# Side-chain swaps in a nanobody against a cellulose binding domain-containing protein

The target was a cellulose binding domain-containing protein from Actinomycetes, possibly a single domain of it.

Target sequence: MTGACSATIETTNSWPGGFQSNVTVRAGGSAVNGWTVKWTWPSGQTISSLWNGTQSVSGSSVTVRNADYNGSIAAGGSTMFGFTANGIAATPTATCTTP

Starting nanobody, numbered sequentially rather than by an antibody scheme: QVQLVESGGGLVQSGDSLRLSCTASGRSSIIIYAGWYRQAPGKRRELVADILYNGKTNYADSVKGRFTISRDNTKDTVYLQMNSLKPEDTAVYYCNAALLGEEGVYWGKGTQVTVSS

Predicted complex (target, then binder):
Amino acid sequence: MTGACSATIETTNSWPGGFQSNVTVRAGGSAVNGWTVKWTWPSGQTISSLWNGTQSVSGSSVTVRNADYNGSIAAGGSTMFGFTANGIAATPTATCTTP
Amino acid sequence: QVQLVESGGGLVQSGDSLRLSCTASGRSSIIIYAGWYRQAPGKRRELVADILYNGKTNYADSVKGRFTISRDNTKDTVYLQMNSLKPEDTAVYYCNAALLGEEGVYWGKGTQVTVSS
Repeated sequence: MTGACSATIETTNSWPGGFQSNVTVRAGGSAVNGWTVKWTWPSGQTISSLWNGTQSVSGSSVTVRNADYNGSIAAGGSTMFGFTANGIAATPTATCTTP
Repeated sequence: QVQLVESGGGLVQSGDSLRLSCTASGRSSIIIYAGWYRQAPGKRRELVADILYNGKTNYADSVKGRFTISRDNTKDTVYLQMNSLKPEDTAVYYCNAALLGEEGVYWGKGTQVTVSS
């Protein structure tokens, strides 16, 4: 399957009870036209705000779809979304899929 | 209510430099993300560069080495220094920003950059 993507969660700031993360979304060997990133929180974290994407949450599972302006990624390229969250900072393994 | 205002666009020749500014005004909140995007005629809006709260920057491959994003921590302003401009850089440039405690992003109205050959 061409068009595979990956996502990496990185903590960019933290404070008592909360943290900020950046999520880099990378295209593989083929361009991406639309992306969805999913992860599961390990310890009850909740997103308080999110930008450059559209979130959907079910329990500890988070789904983020591209915004209308960052869904196209050239082969080998990247884009991002970010968020703030409540809880202890964590960098769970995220999956990335394309339509 | 927060407003983002871009400035610094204009008509320049290939090889010239321009510096874009994006200023947040209104009731202040901490900028925790800012980005510059551009949209050329007939093309989708694309990320040019962004800067995170911790100062980390990211650039599109097409502008690496030519463009530099920065912010003034004493002001509500984010800059895009654009050197060695090419006709392919012609676009409306938009800034966006996420603010602490607020959902989503704010967008500016855009500033036109036109690079003639």

Every structure and outcome here was computed, and none rests on a binding measurement.

## Tyr33Gly + Asp50Val + Asn54Asp + Glu103Leu

This mutant ranked far worse than the starting design, which remained the incumbent, and it could not be placed reliably on the target. In CDR1, Tyr33 had rested against target Trp51 and Met80 and hydrogen-bonded to target Asn52. In CDR3, Glu103 had hydrogen-bonded to the backbone of target Leu50. Glycine has no ring and leucine no polar tip, so these swaps probably cost more than those at the lightly engaged positions 50 and 54.

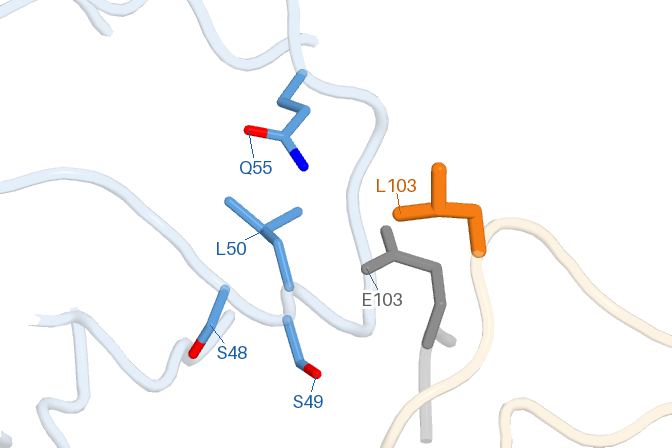
Glu103Leu is shown beside target Ser48, Ser49, Leu50 and Gln55, with the old side chain gray, the new one orange and the target's residues blue. In every panel, a dashed line is a polar contact in that particular model; the description keeps to bonds found in a majority of the models.

## Ile32Thr + Tyr53Phe + Gly104Ile

By the model, these swaps made binding far less likely, and no dependable pose emerged. Threonine offered less nonpolar surface where binder Ile32 had met target Trp51. Binder Gly104 had paired backbone to backbone with target Leu50, a close approach that a branched isoleucine may obstruct.

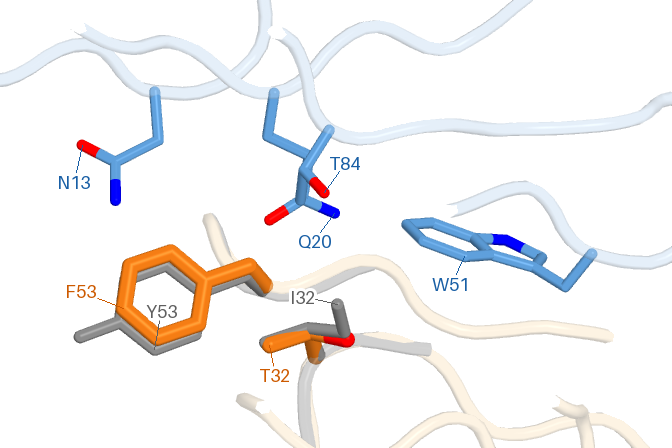
Ile32Thr + Tyr53Phe is laid onto the earlier pose, near target Asn13, Gln20 and Trp51.

## Ala34Ser + Tyr53Arg + Leu100Phe

The mutant ranked far better and became the incumbent. In CDR3, Leu100 had lacked a steady partner, whereas Phe100 lay against target Trp15, plausibly burying aromatic surface. In CDR2, Arg53 only grazed target Asn13 and Gln20, while binder position 34 made no lasting contact before or after. The new ring contact was the most visible explanation, but no swap was tested alone.

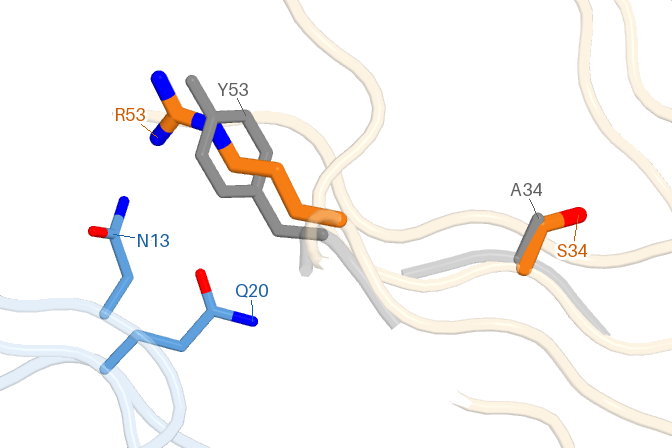
Tyr53Arg + Ala34Ser is shown with target Asn13 and Gln20.

## Leu52Phe + Phe100Gln + Glu102Asp + Glu103His

This combination ranked far worse than the new incumbent, and its placement was uncertain. Phe100Gln removed the ring that had met target Trp15, and Leu52Phe added bulk where CDR2 already touched target Thr12 and Asn22. Either could have hurt, as could replacing the glutamate that hydrogen-bonded to target Leu50.

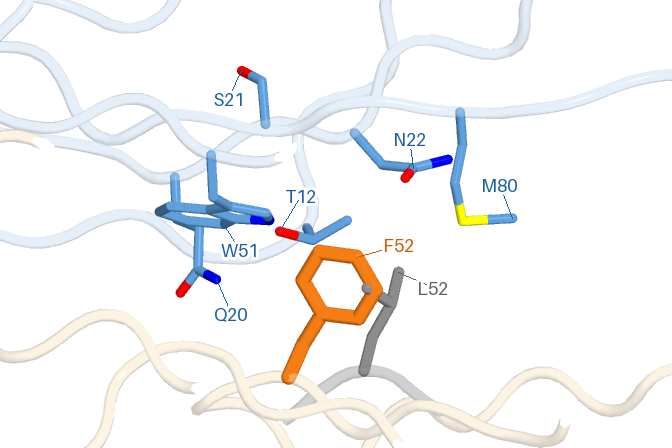
Leu52Phe is shown among target Thr12, Asn22, Trp51 and Met80.

## Ile32Val + Arg53Trp + Phe100Ala + Val105Thr

The model judged this mutant more likely to bind, and all four swaps were carried forward. Binder Val32 kept the backbone hydrogen bond to target Gln20 but leaned on target Trp15 and Gln20 instead of Trp51. Binder Trp53 brought a broad ring against target Asn13, and binder Ala100 still reached target Trp15, so that contact did not require phenylalanine. Val105Thr gave up target Trp51 and only brushed target Ser49.

The pose also shifted. Framework Arg44 gained a salt bridge to target Asp68 and framework Glu46 met target Tyr69, while binder Tyr33 lost target Asn52 and Met80. Binder Glu103 and Gly104 now sat against target Ser48. The smaller side chains may together have allowed this reseating.

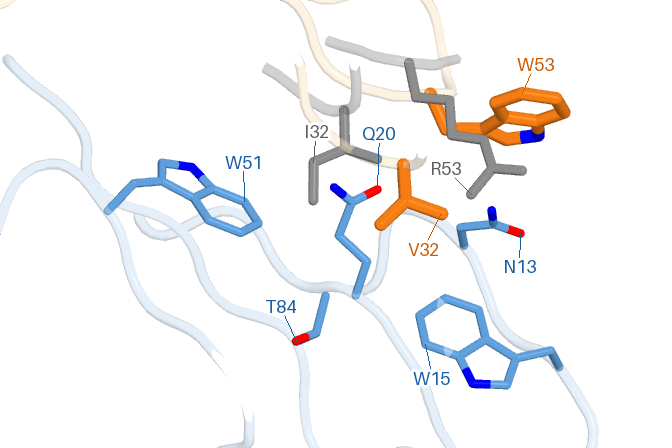
Ile32Val + Arg53Trp is shown with target Asn13, Trp15, Gln20 and Trp51.

## Val32Ile + Ser34Ala + Glu103Lys + Thr105Val

These swaps ranked far worse and yielded no trustworthy pose. Three restored starting residues, while Glu103Lys reversed a charge beside target Ser48. That reversal may have been unfavorable, or the larger Ile32 may have fitted poorly against target Trp15 and Gln20.

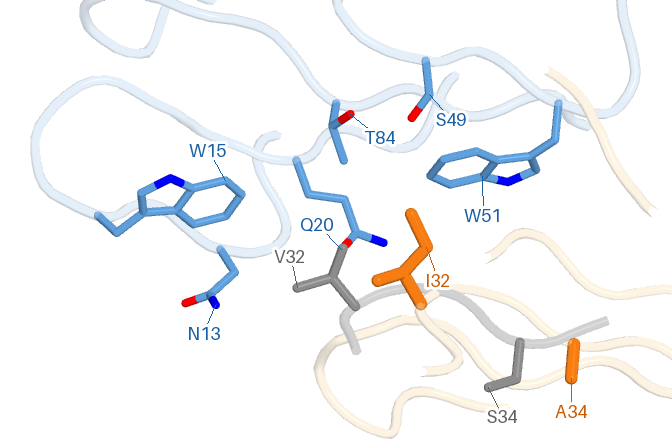
Val32Ile + Ser34Ala is shown near target Trp15, Gln20 and Trp51.

## Val32Ile + Trp53Leu + Ala100Leu + Thr105Val

Binding became far less likely, by the model. The pose shifted, with binder Ile32 and Val105 back on target Trp51 and binder Tyr33 again hydrogen-bonded to target Asn52. However, binder Leu100 met target Thr84 instead of Trp15, binder Leu53 scarcely reached target Asn13, and the salt bridge to target Asp68 disappeared. Recovering the starting contacts apparently did not repay these losses.

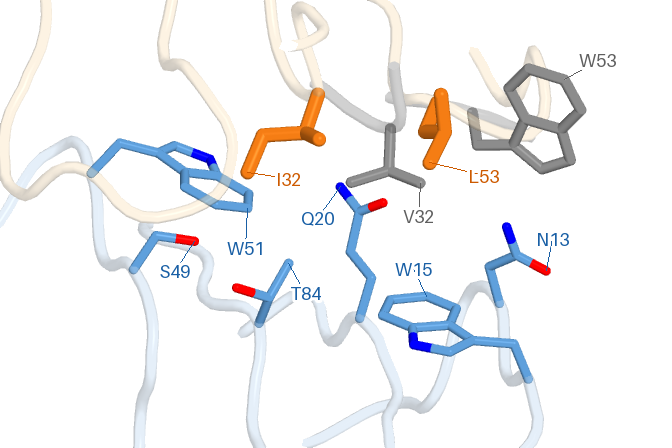
Val32Ile + Trp53Leu is shown with target Asn13, Trp15, Gln20 and Trp51.

## Tyr33Arg + Asn54Phe + Thr57Pro

The mutant ranked far worse. Binder Arg33 still lay against target Trp51, and Asn54Phe exchanged target Thr12 for Asn13. Framework Tyr37 gained target Tyr69, but binder Lys56 lost target Asn22 and Met80. Proline restricts the backbone, so Pro57 may have displaced its neighbor without itself engaging the target.

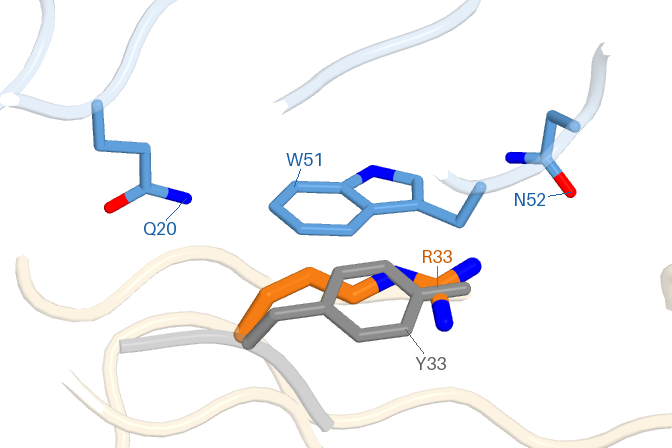
Tyr33Arg is shown beside target Gln20, Trp51 and Asn52.

## Trp53Gly + Leu99Phe + Glu103Asp

This trio was far less likely to bind, according to the model. Trp53Gly removed the contact with target Asn13. Binder Asp103 hydrogen-bonded to the backbone of target Leu50, and binder Phe99 skimmed target Ser49. Such gains were seemingly outweighed, since binder Arg44 also lost its salt bridge and binder Asp50 its hydrogen bond to target Asn52.

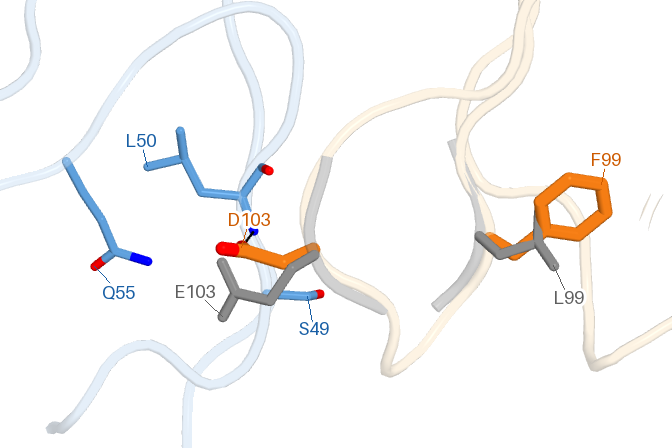
Glu103Asp + Leu99Phe is shown near target Ser49, Leu50 and Gln55, with the old binder laid onto the new pose.

## Tyr33Met + Leu52Phe + Gly104Ser

Together these ranked far worse, leaving the binding mode unresolved. Binder Tyr33 and Leu52 had both touched target Trp51, so two of that ring's partners changed shape at once. Gly104Ser also added a side chain where the binder's backbone had paired with that of target Ser48, possibly crowding it.

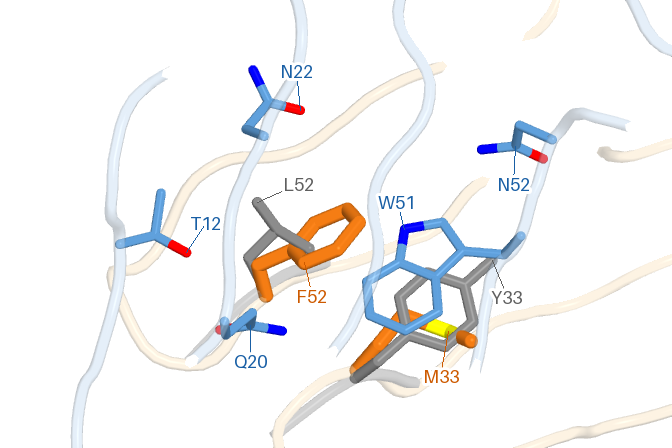
Leu52Phe + Tyr33Met is laid onto the earlier pose, beside target Asn22, Trp51 and Asn52.

## Val32Ser + Tyr33Ser + Leu52Tyr

The model found this mutant far less likely to bind and could not settle on a pose. The serines removed much of the CDR1 surface that had covered target Trp15 and Trp51. Tyrosine may also have been too large for the binder leucine's place against target Asn22 and Trp51.

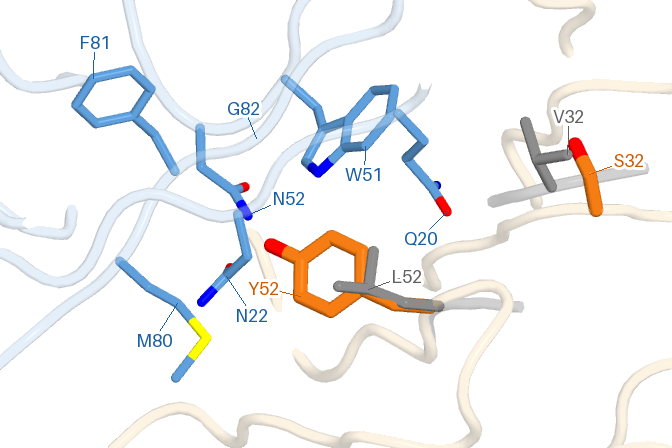
Leu52Tyr + Val32Ser is overlaid on the earlier pose, with target Gln20, Asn22, Trp51 and Met80.

## Leu52Trp + Ala98Thr + Glu102Arg + Glu103His

This set ranked far worse, with no credible placement. Binder Leu52 and Ala98 had both contacted target Trp51, and enlarging them may have overfilled the space around it. CDR3 also lost two negative charges near target Ser48, an effect that could not be separated from the added bulk.

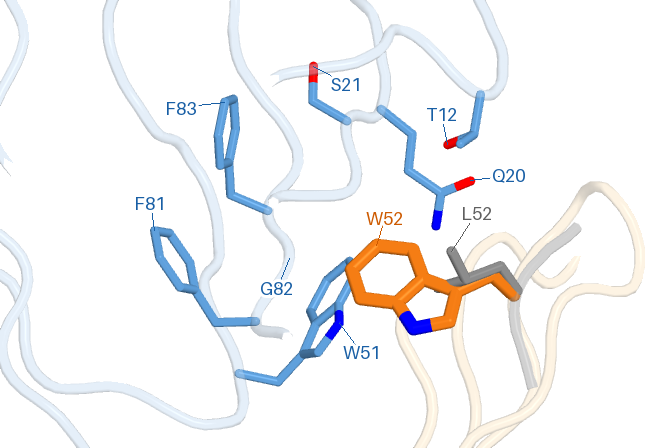
Leu52Trp is laid onto the earlier pose, among target Thr12, Gln20, Trp51 and Gly82.

## Trp53Gly + Glu103Asp + Thr105Val

The modelled likelihood of binding fell sharply. In a shifted pose, binder Asp103 hydrogen-bonded to target Gln55 and the Leu50 backbone, and binder Val105 met target Trp51 and Tyr69. Yet binder Gly53 could not cover target Asn13, binder Val32 left target Trp15 for Trp51, and framework Arg44 drew back from target Asp68. Extra hydrogen bonds apparently did not replace the incumbent's arrangement.

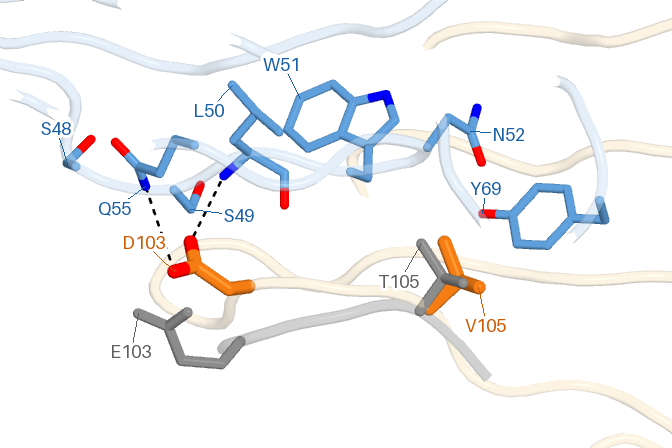
Glu103Asp + Thr105Val is shown with target Leu50, Trp51, Gln55 and Tyr69, with the old binder laid onto the new pose.

## Leu52Phe + Asn54Ser + Glu103Arg

The mutant ranked far worse, and its position on the target was unclear. Phenylalanine may have crowded target Asn22 and Trp51, while serine shortened the side chain that had reached target Thr12. A long, positive arginine beside target Ser48 was another possible cause.

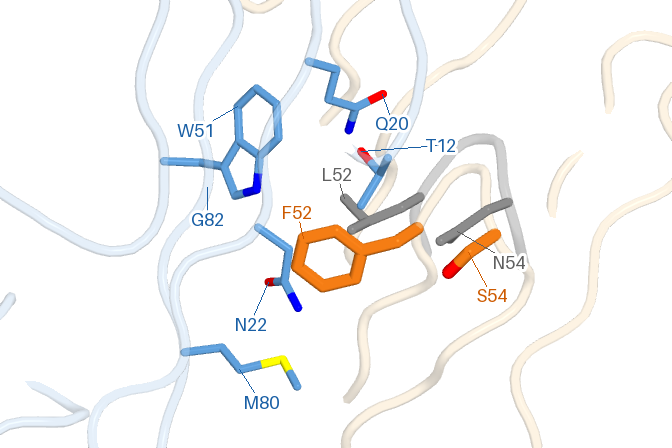
Leu52Phe + Asn54Ser is shown near target Thr12, Asn22 and Trp51.

## Asn58Leu + Ala98Ile + Gly104Asn

By the model, this mutant was far less likely to bind and had no well-defined pose. Leucine might seem a good partner for target Met80, which binder Asn58 had touched. However, the other swaps enlarged small residues against target Trp51 and Ser48, and crowding there could have masked any benefit.

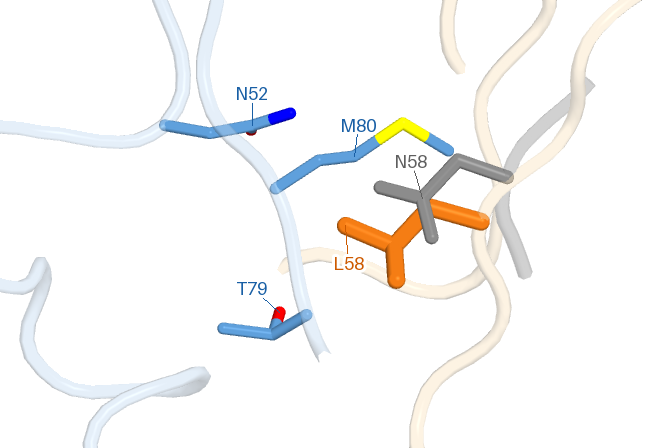
Asn58Leu is shown with target Asn52, Thr79 and Met80.

## Ile30Val + Tyr33His + Thr57Ser + Glu103Tyr

This mutant ranked about level with the incumbent and was not carried forward. It adopted a different pose, in which binder Tyr103 hydrogen-bonded to target Asn22 and Thr24 and lay against target Thr24 and Met80. Tyrosine suits such a mixed surface by offering both a hydroxyl and a ring. Binder His33 kept contact with target Trp51, while binder Val30 and Ser57 had no steady partners.

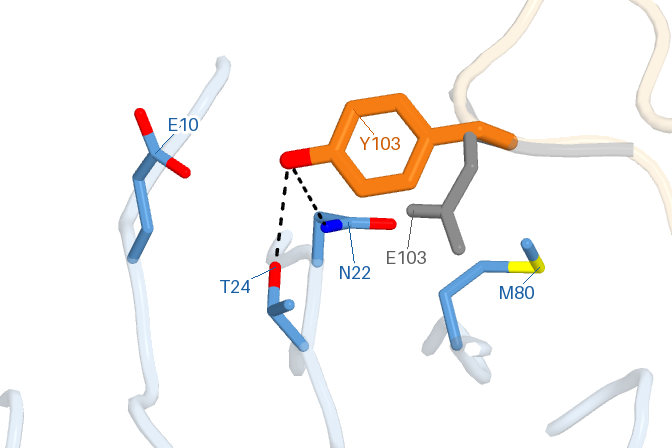
Glu103Tyr is shown with target Glu10, Asn22, Thr24 and Met80, with the old binder laid onto the new pose.

## Tyr33Phe + Leu52Asp + Asn58Asp + Ala100Gly

These swaps ranked far worse, and no reliable complex was predicted. Leu52Asp and Asn58Asp put charges where the binder had met target Trp51 and Met80, and burying carboxylates there would probably be costly. Ala100Gly also removed the methyl group beside target Trp15.

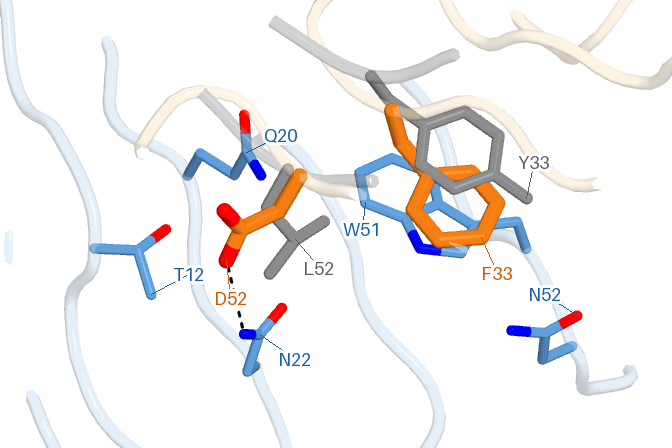
Leu52Asp + Tyr33Phe is shown beside target Asn22, Trp51 and Asn52.

## The resulting design and what the predictions favored

The best design was Ile32Val + Ala34Ser + Tyr53Trp + Leu100Ala + Val105Thr relative to the start. It ranked far better than the starting nanobody, and its interface was predicted with confidence.

Final sequence: QVQLVESGGGLVQSGDSLRLSCTASGRSSIIVYSGWYRQAPGKRRELVADILWNGKTNYADSVKGRFTISRDNTKDTVYLQMNSLKPEDTAVYYCNAALAGEEGTYWGKGTQVTVSS

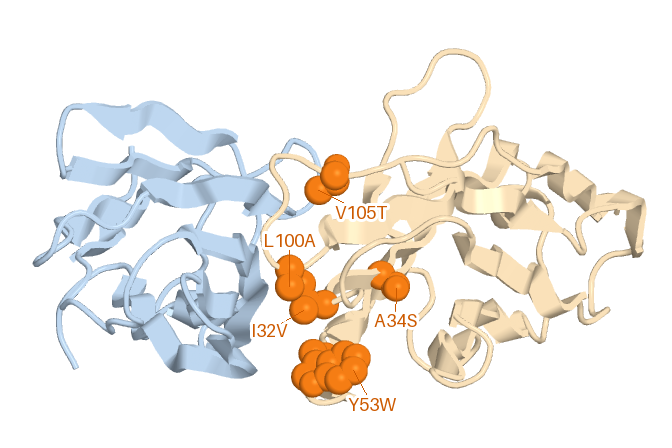
The whole final complex is shown with the target pale blue, the binder pale orange and the side chains that differ from the start as orange spheres.

Because swaps always came in groups, preferences at single positions remain inferences. The predictions favored covering two target tryptophans: Trp51 with binder Tyr33, Leu52 and Ala98, and Trp15 with the binder's compact, nonpolar Val32 and Ala100. Nearby, the favored design placed a broad ring, Trp53, against target Asn13.

Polar contacts framed these patches. The backbones of binder Val32 and Gly104 hydrogen-bonded to target Gln20 and Ser48, respectively, and binder Tyr37 and Asp50 to target Asn52. The favored pose, with a polar threonine at binder position 105, also brought framework Arg44 to target Asp68 and framework Glu46 and Leu47 to target Tyr69.

The predictions argued against aromatic or acidic replacements for binder Leu52, larger residues at Ala98 or Gly104, and glycine in place of Trp53. Mutants replacing binder Tyr33 or Glu103 also ranked far worse, except when His33 and Tyr103 came together in another pose. Overall, they favored a close fit around the target's tryptophans, with small residues wherever the two chains drew together.